The starting design was a nanobody of 125 residues, modelled against a DUF1652 domain-containing protein from Pseudomonas.

Target sequence: MYSKPDIQRILETAFLPSKCECVVSGNDSFSVKLINPASGDIELYVAAISWSELSTSRSIAKLVLSLKEQRDLMGKMELSMKRLG

Starting nanobody: QVQLQESGGGLVQAGGSLRLSCAASGRTTSNFVMGWFRQAPGKEREFVAAIGSSGSTTKYVDSVKGRFTISRDNSKNTVYLEMNSLKPEDTAVYYCGAVTREPLPDGGSETSYYWGQGTQVTVSS

A model of the two together, with the target as the first chain:
Amino acid sequence: MYSKPDIQRILETAFLPSKCECVVSGNDSFSVKLINPASGDIELYVAAISWSELSTSRSIAKLVLSLKEQRDLMGKMELSMKRLG
Amino acid sequence: QVQLQESGGGLVQAGGSLRLSCAASGRTTSNFVMGWFRQAPGKEREFVAAIGSSGSTTKYVDSVKGRFTISRDNSKNTVYLEMNSLKPEDTAVYYCGAVTREPLPDGGSETSYYWGQGTQVTVSS
Repeated sequence: MYSKPDIQRILETAFLPSKCECVVSGNDSFSVKLINPASGDIELYVAAISWSELSTSRSIAKLVLSLKEQRDLMGKMELSMKRLG
Repeated sequence: QVQLQESGGGLVQAGGSLRLSCAASGRTTSNFVMGWFRQAPGKEREFVAAIGSSGSTTKYVDSVKGRFTISRDNSKNTVYLEMNSLKPEDTAVYYCGAVTREPLPDGGSETSYYWGQGTQVTVSS
């Protein structure tokens, strides 16, 4: 069982070199904001993530992987739209 | 697999509003990134907007910021583009797009893209 501070520490270090800001957004939820350290642009923002769904190391790892995937896909969508022939 | 069908295009006077819809079928798209692009006559296609799977992350081309809003309803497998304060330069064919990561049998993955057929938006002065 991970504490909320432990989960926050894991998330805030999982996306380096991108800056990860975890913000409590209610009694049992938080948001994640990934920020490009060079430009300051927001790479991804996900709200209303439940703390109760992050009870195991596997569930935390799944969240990290899904956030990395969504960040990548947002970039690919923007680039793909510019290149459609 | 996945088919995308746009609707809601048409003719509108400058300053008017339109709402485009893009319905996905074949399978759920709840974990896809969805978006819109457009192509005006004589111009290259351009990115308009994208939205992440949760609906919380959005990105817009600068020329539409503050006027267009992308949104999604995952229970309906549908993405929307609300277009307000339309200008003649917004005249274009608007295309819906989707992108996702597909697992491969060997444990790897690949990126898959899906596109709609487009819907015409015409803004008269």

With each chain numbered sequentially (no antibody scheme), the nanobody lay along a target helix spanning roughly Ser66 to Leu84. Its Val33 and Val99 rested on the helix's hydrophobic face around Leu73 and Met77, while framework residues Phe37, Phe47 and Trp115 covered the end bearing Met81 and Leu84. CDR2 reached a neighbouring target strand at Leu44 and Tyr45, and CDR3 met the helix's charged flank at Glu69, Asp72 and Lys76. All structures and binding changes here came from computer prediction, not from experiments.

## Candidate 1: Gly35 to Met

Gly35, in CDR1, only grazed the target's Met77. With Met in its place, predicted affinity was higher, and this candidate became the current lead. Met35 lay against the target's Met74 and Met77, and the binder's Phe37 and Thr57 gained contacts, although two hydrogen bonds to the target's Gln70 disappeared. A flexible, nonpolar side chain probably filled space that glycine had left empty.

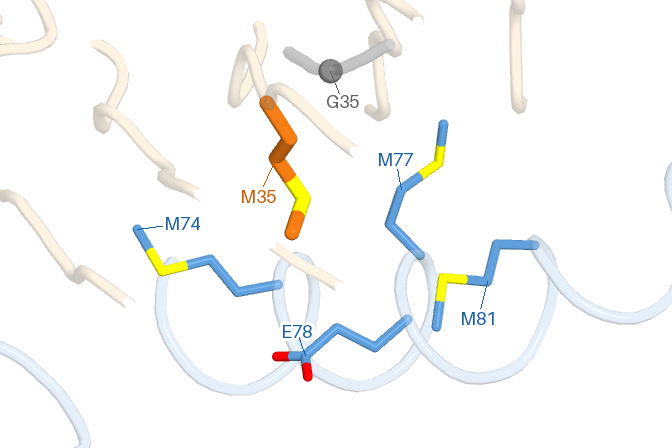
Gly35 to Met beside the target's Met74, Met77, Glu78 and Met81, with the old residue gray, the new one orange and the target's residues blue. Each close-up shows one of several predicted models, with close polar atoms joined by dashes; the discussion ignores those that don't recur across predictions.

## Candidate 2: Ala98 to Tyr

Ala98, at the base of CDR3, had only marginal contact with the target's Met77. Changing it to Tyr was predicted to be very harmful. The ring made no better contact, while the binder's Met35 lost the target's Met74 and its Phe37 lost Glu78. The added bulk may have disturbed neighbouring binder residues.

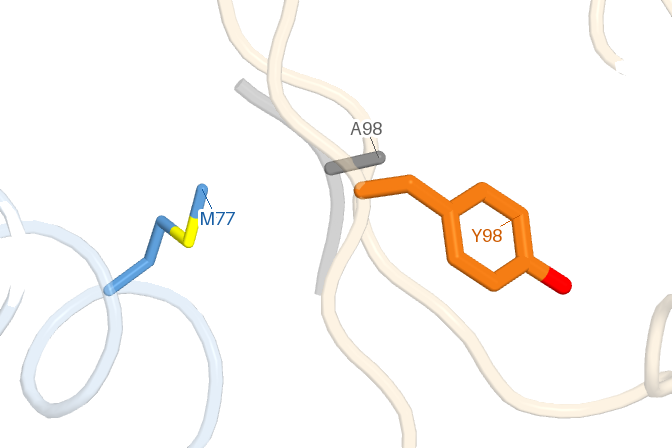
Ala98 to Tyr, shown with the target's Met77.

## Candidate 3: Gly52 to Thr

In CDR2, Gly52 lightly brushed the target's Gln70 and Met74. The Thr version was far less likely to bind, by the model, which could not place it reliably on the target. That left no contacts to interpret, but there may be no room for a side chain here, or the loop may need glycine's backbone freedom.

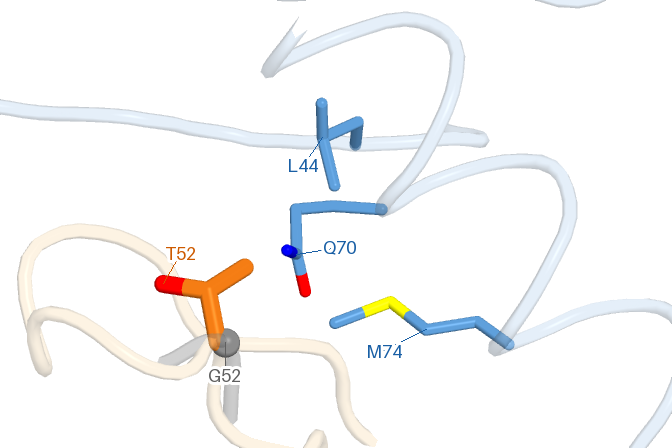
Gly52 to Thr, with the target's Leu44, Gln70 and Met74.

## Candidate 4: Ser56 to Asn

In the current lead, Ser56 of CDR2 shared a backbone hydrogen bond with the target's Ala47. Computed binding went up with Asn, and the edit was carried forward alongside Met35. Asn56 kept that bond and added another from its side chain to the backbone of Ala47. The longer amide plausibly reached a partner that serine could not.

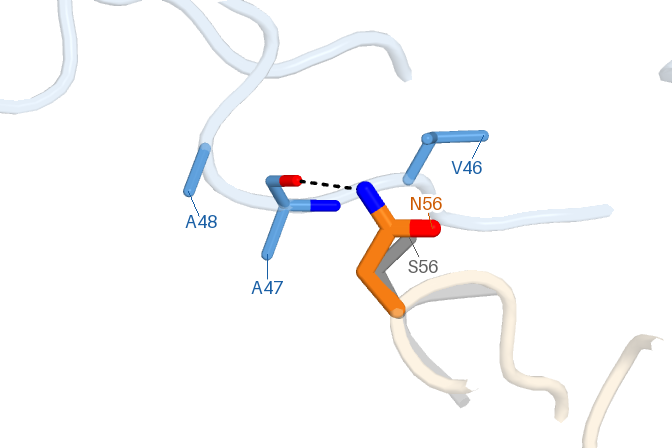
Ser56 to Asn next to the target's Val46, Ala47 and Ala48.

## Candidate 5: Gly55 to Glu, Thr57 to Val, Thr111 to Glu

Gly55 had no consistent target contact, Thr57 lay against the target's Leu44, Val46 and Gln70, and Thr111 in CDR3 touched its Lys76. Together, the three edits gave a better predicted binder, which became the current lead.

Glu55 still had no regular partner. Val57 kept the same neighbours, perhaps suiting that largely hydrophobic patch better than threonine had. Glu111 formed a salt bridge with the target's Lys76 but also came near the like-charged Asp72. The binder's Ser54 gained hydrogen bonds to the target's Gln70. This candidate alone could not show which edit mattered.

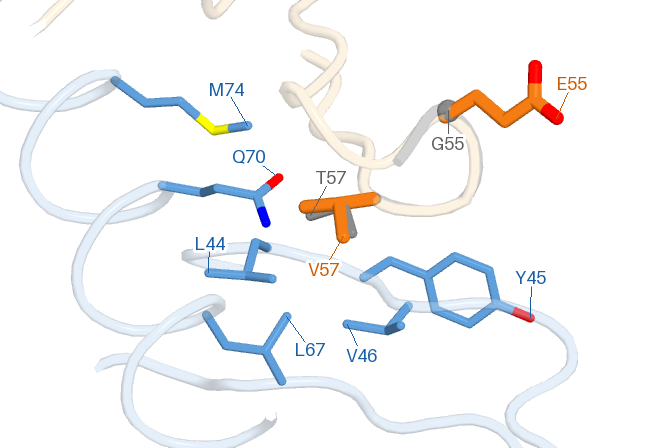
Thr57 to Val and Gly55 to Glu, with target residues including Leu44, Val46, Leu67 and Gln70.

## Candidate 6: Glu111 to Trp

Glu111 was paired with the target's Lys76 and close to its Asp72. Swapping in Trp was predicted to be harmless but no help, so Glu stayed. Trp111 rested on the target's Leu73 and Lys76, while the binder's Arg101 lost touch with Leu73. Either the changes in packing and charge cancelled out, or this position contributed little.

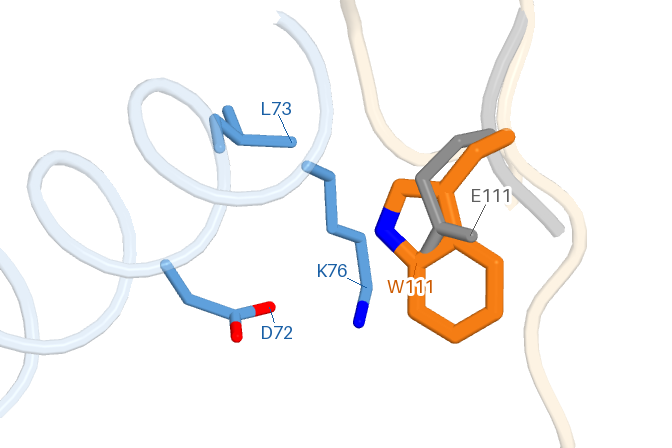
Glu111 to Trp near the target's Asp72, Leu73 and Lys76.

## Candidate 7: Arg101 to Leu

Arg101 in CDR3 made salt bridges with the target's Glu69 and Asp72, touched Leu73 and sat near the positive Lys76. Predicted affinity was about the same with Leu, and the current lead stood. Leu101 contacted Glu69 and Leu73 without any charge pairing. The salt bridges may have been worth little, or were offset by repulsion from Lys76.

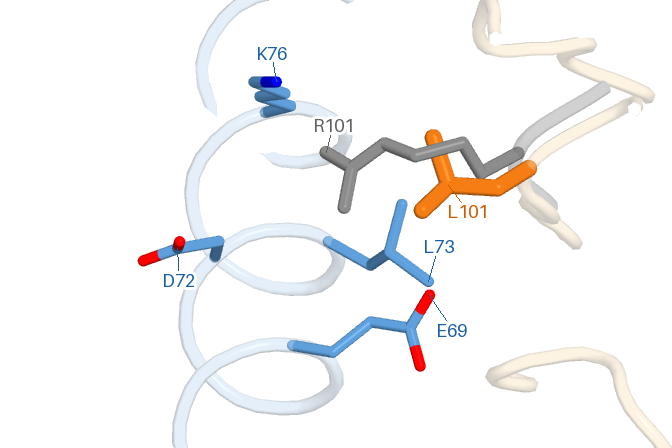
Arg101 to Leu among the target's Glu69, Asp72, Leu73 and Lys76.

## Candidate 8: Val99 to Gln

Val99 of CDR3 was seated on the target's Leu73 and Met77. Gln here made a much poorer predicted binder. It kept both neighbours and even hydrogen bonded to the backbone of Leu73, but the binder's Met35 lost the target's Met74, and its Phe37 lost Met77 and Glu78. A longer, polar side chain probably unsettled the hydrophobic centre, and new contacts near the target's Ser80 and Leu84 did not compensate.

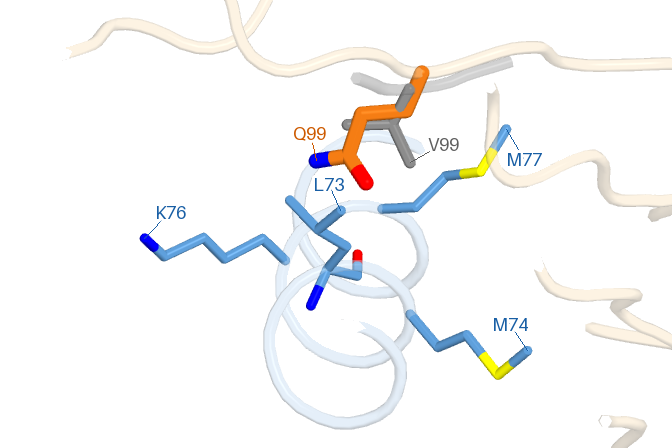
Val99 to Gln, with the target's Leu73, Met74, Lys76 and Met77.

## Candidate 9: Asn56 to Pro

Asn56 held the target's Ala47 through both backbone and side-chain hydrogen bonds. With Pro, computed binding went down. Pro56 only rested against the target's Val46, although the binder's Ser54 and Glu55 found new bonds to its Ser66. Proline has neither a backbone NH nor a polar side chain, which likely explains why the link to Ala47 was lost.

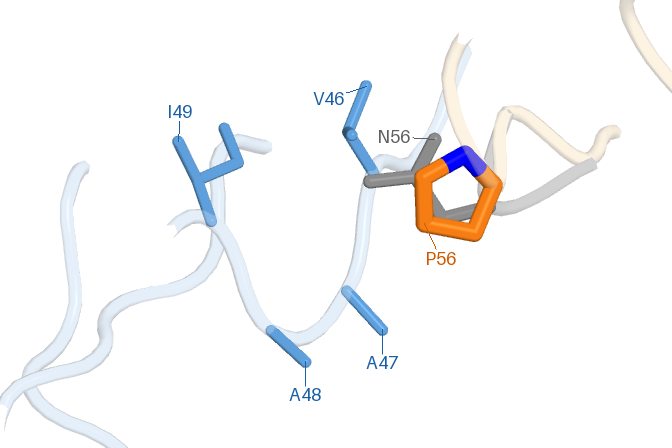
Asn56 to Pro beside the target's Val46, Ala47, Ala48 and Ile49.

## Candidate 10: Asn56 to Ser, Val57 to Thr, Lys59 to Pro

Asn56 was bonded to the target's Ala47, and Val57 touched its Leu44, Val46 and Gln70. Lys59, also in CDR2, lay on the target's Glu43 and Met74 and formed a salt bridge with Glu78. This combination was predicted to be severely harmful, and no trustworthy complex emerged. Ser56 and Thr57 had both been present in earlier leads, so suspicion fell on Pro59, which could distort the backbone as well as remove the charge. It was not tested alone.

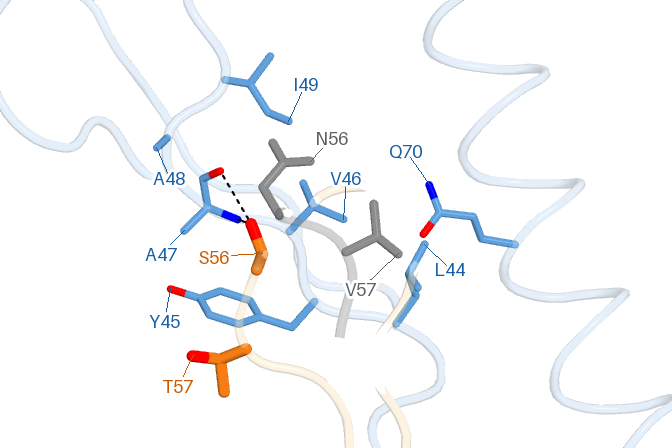
Asn56 to Ser and Val57 to Thr along the target's Leu44 to Ile49, with its Gln70 also drawn.

## Candidate 11: Ser54 to Gln

Ser54 in CDR2 hydrogen bonded to the target's Gln70 through backbone and side chain. By the model, the Gln version was about as likely to bind, and it was not adopted. Gln54 bonded to the target's Ser66 and Gln70, apparently trading one set of polar contacts for a comparable one.

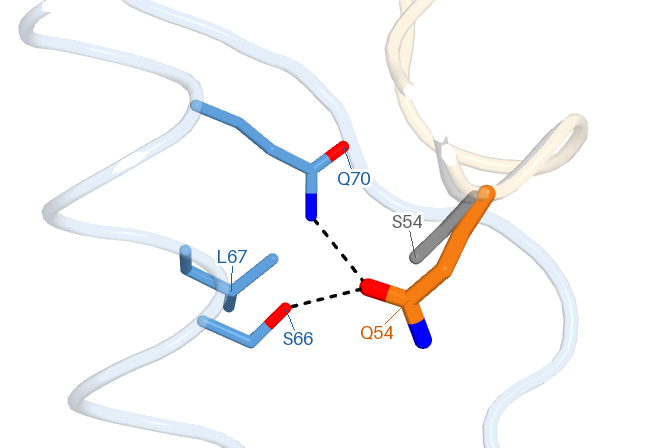
Ser54 to Gln, with the target's Ser66, Leu67 and Gln70.

## Candidate 12: Gly52 to Tyr, Arg101 to Lys, Tyr113 to Trp

Gly52 skimmed the target's Gln70 and Met74, Arg101 paired with its Glu69 and Asp72, and Tyr113 in CDR3 covered its Lys76, Met77 and Ser80. Predicted affinity was far lower, and the binding position became uncertain. Given the result with Thr52, a large ring at 52 was a plausible cause, though the other two edits could not be cleared.

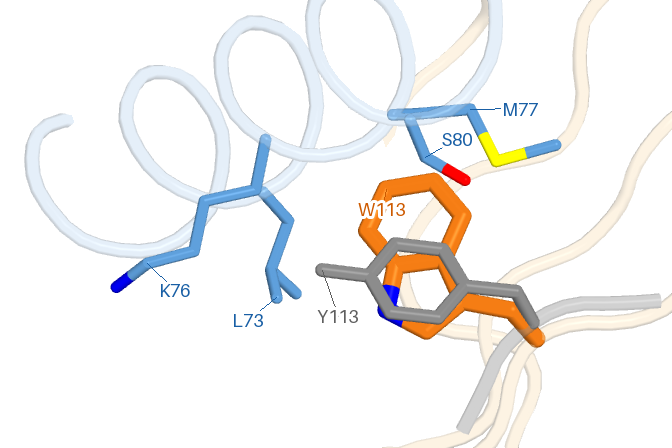
Tyr113 to Trp, with the variant laid onto the earlier design's pose, near the target's Leu73, Lys76, Met77 and Ser80.

## Candidate 13: Glu111 to Thr

This edit restored the starting residue in place of Glu111, the salt-bridge partner of the target's Lys76. Computed binding hardly moved, and Glu remained in the current lead. Thr111 simply touched Lys76. The salt bridge therefore seemed dispensable, suggesting that candidate 5 owed its gain to Val57, Glu55 or both.

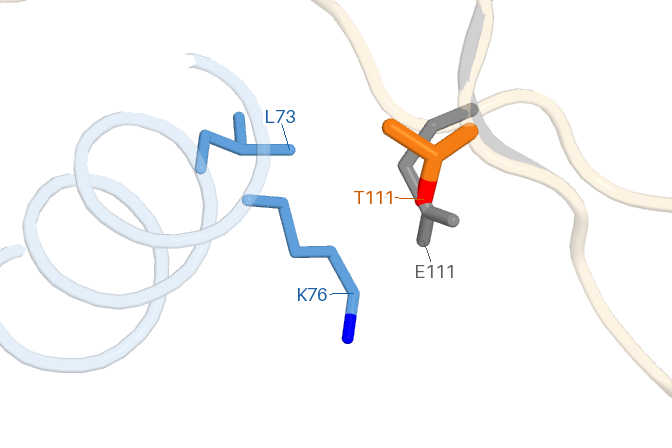
Glu111 to Thr next to the target's Leu73 and Lys76.

## Candidate 14: Ala98 to Trp

Ala98 still scarcely reached the target's Met77. Trp gave a poorer predicted binder. It added no real target contact itself, and the binder's Glu111 lost its salt bridge, a loss that had cost little elsewhere. Both aromatics may have crowded the base of CDR3, but the contacts did not explain why the larger Trp did less damage than Tyr.

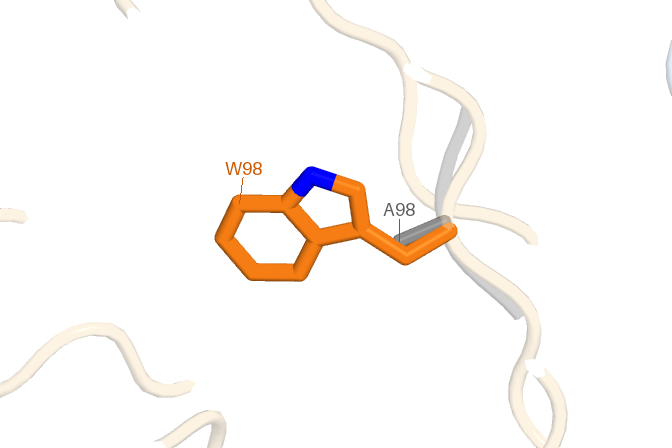
Ala98 to Trp, with no target residue close enough to be drawn.

## Candidate 15: Val33 to Asn

Val33 in CDR1 leaned on the target's Leu73 and Met74. Asn was predicted to be harmless, without improving on the current lead. It gave up Leu73, kept Met74, and touched Gln70, hydrogen bonding to its backbone. Being within reach of a polar partner may have let this position accept an amide.

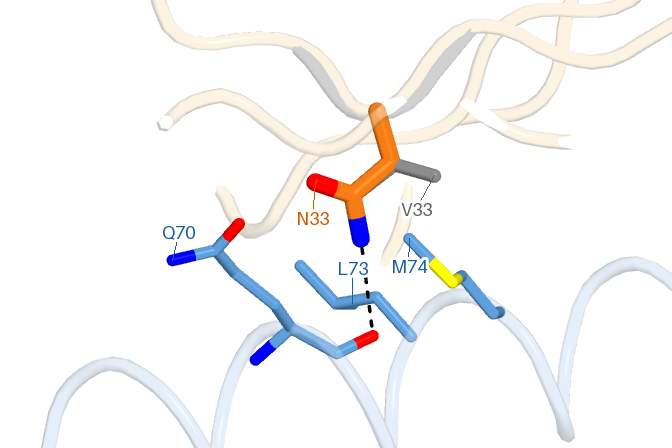
Val33 to Asn, with the target's Gln70, Leu73 and Met74.

## Candidate 16: Lys59 to Met, Arg101 to Val, Glu111 to Asp

All three old residues made salt bridges: Lys59 to the target's Glu78, Arg101 to its Glu69 and Asp72, and Glu111 to its Lys76. Computed binding went down sharply. Met59 touched only Glu43, losing Met74 and Glu78, while Val101 touched only Leu73 and Asp111 kept the bridge to Lys76. Positions 101 and 111 had tolerated other single edits, which pointed toward the loss of Lys59, although a combined effect remained possible.

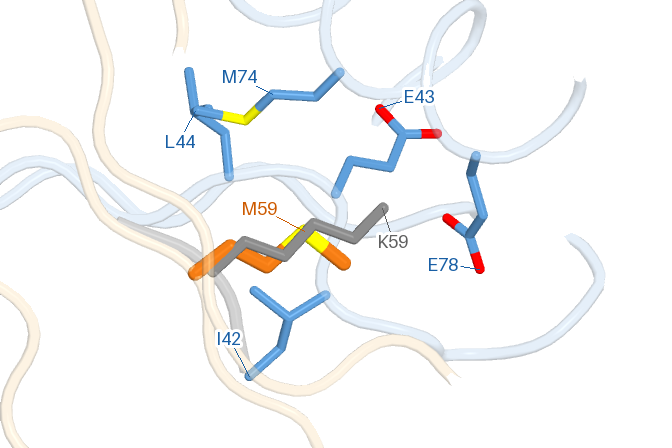
Lys59 to Met, with target residues including Glu43, Leu44, Met74 and Glu78.

## Candidate 17: Gly52 to Leu, Arg101 to Pro, Tyr113 to Phe

Gly52 sat just off the target's Gln70 and Met74, Arg101 faced its Glu69 and Asp72, and Tyr113 lay across its Lys76, Met77 and Ser80. The candidate was much less likely to bind, by the model, and had no dependable docked position. This matched the other replacements of Gly52, though Pro101 could also have reshaped CDR3, and the effect of Phe113 was unknown.

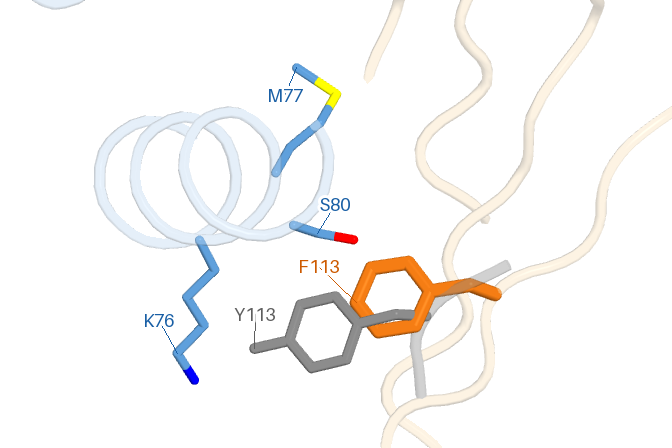
Tyr113 to Phe beside the target's Lys76, Met77 and Ser80.

## The resulting design

The best design was candidate 5, carrying Gly35 to Met, Gly55 to Glu, Ser56 to Asn, Thr57 to Val and Thr111 to Glu. It was a far better predicted binder than the start, and its interface was modelled with confidence.

Its sequence: QVQLQESGGGLVQAGGSLRLSCAASGRTTSNFVMMWFRQAPGKEREFVAAIGSSENVTKYVDSVKGRFTISRDNSKNTVYLEMNSLKPEDTAVYYCGAVTREPLPDGGSEESYYWGQGTQVTVSS

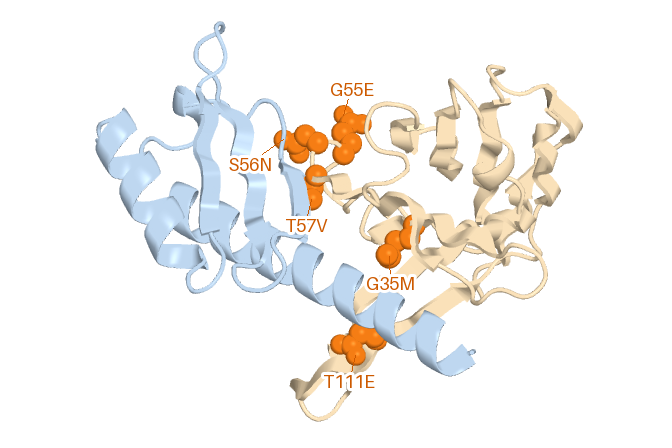
The whole final complex, with the target pale blue, the binder pale orange and the side chains that differ from the start as orange spheres.

The predictions favored close nonpolar packing on the target's Leu73, Met74, Met77 and Met81. On the binder, that meant Met at 35 and a compact hydrophobic residue such as Val at 99, with Phe37, Tyr113 and Trp115 completing the cover. They also favored CDR2 lying along the target's strand edge, with Asn56 bonded to Ala47, the backbone of Thr58 paired with Tyr45, and Val57 against Leu44 and Val46. Lys59, opposite the target's Glu78, looked worth keeping, though that evidence came only from combined edits.

Binder positions 33, 54, 101 and 111 were more forgiving, and the salt bridges at 101 and 111 could each be given up with little predicted cost. The predictions argued against replacing Gly52, putting aromatic bulk at 98, placing Gln at 99, and using proline at 56 or, less certainly, at 59.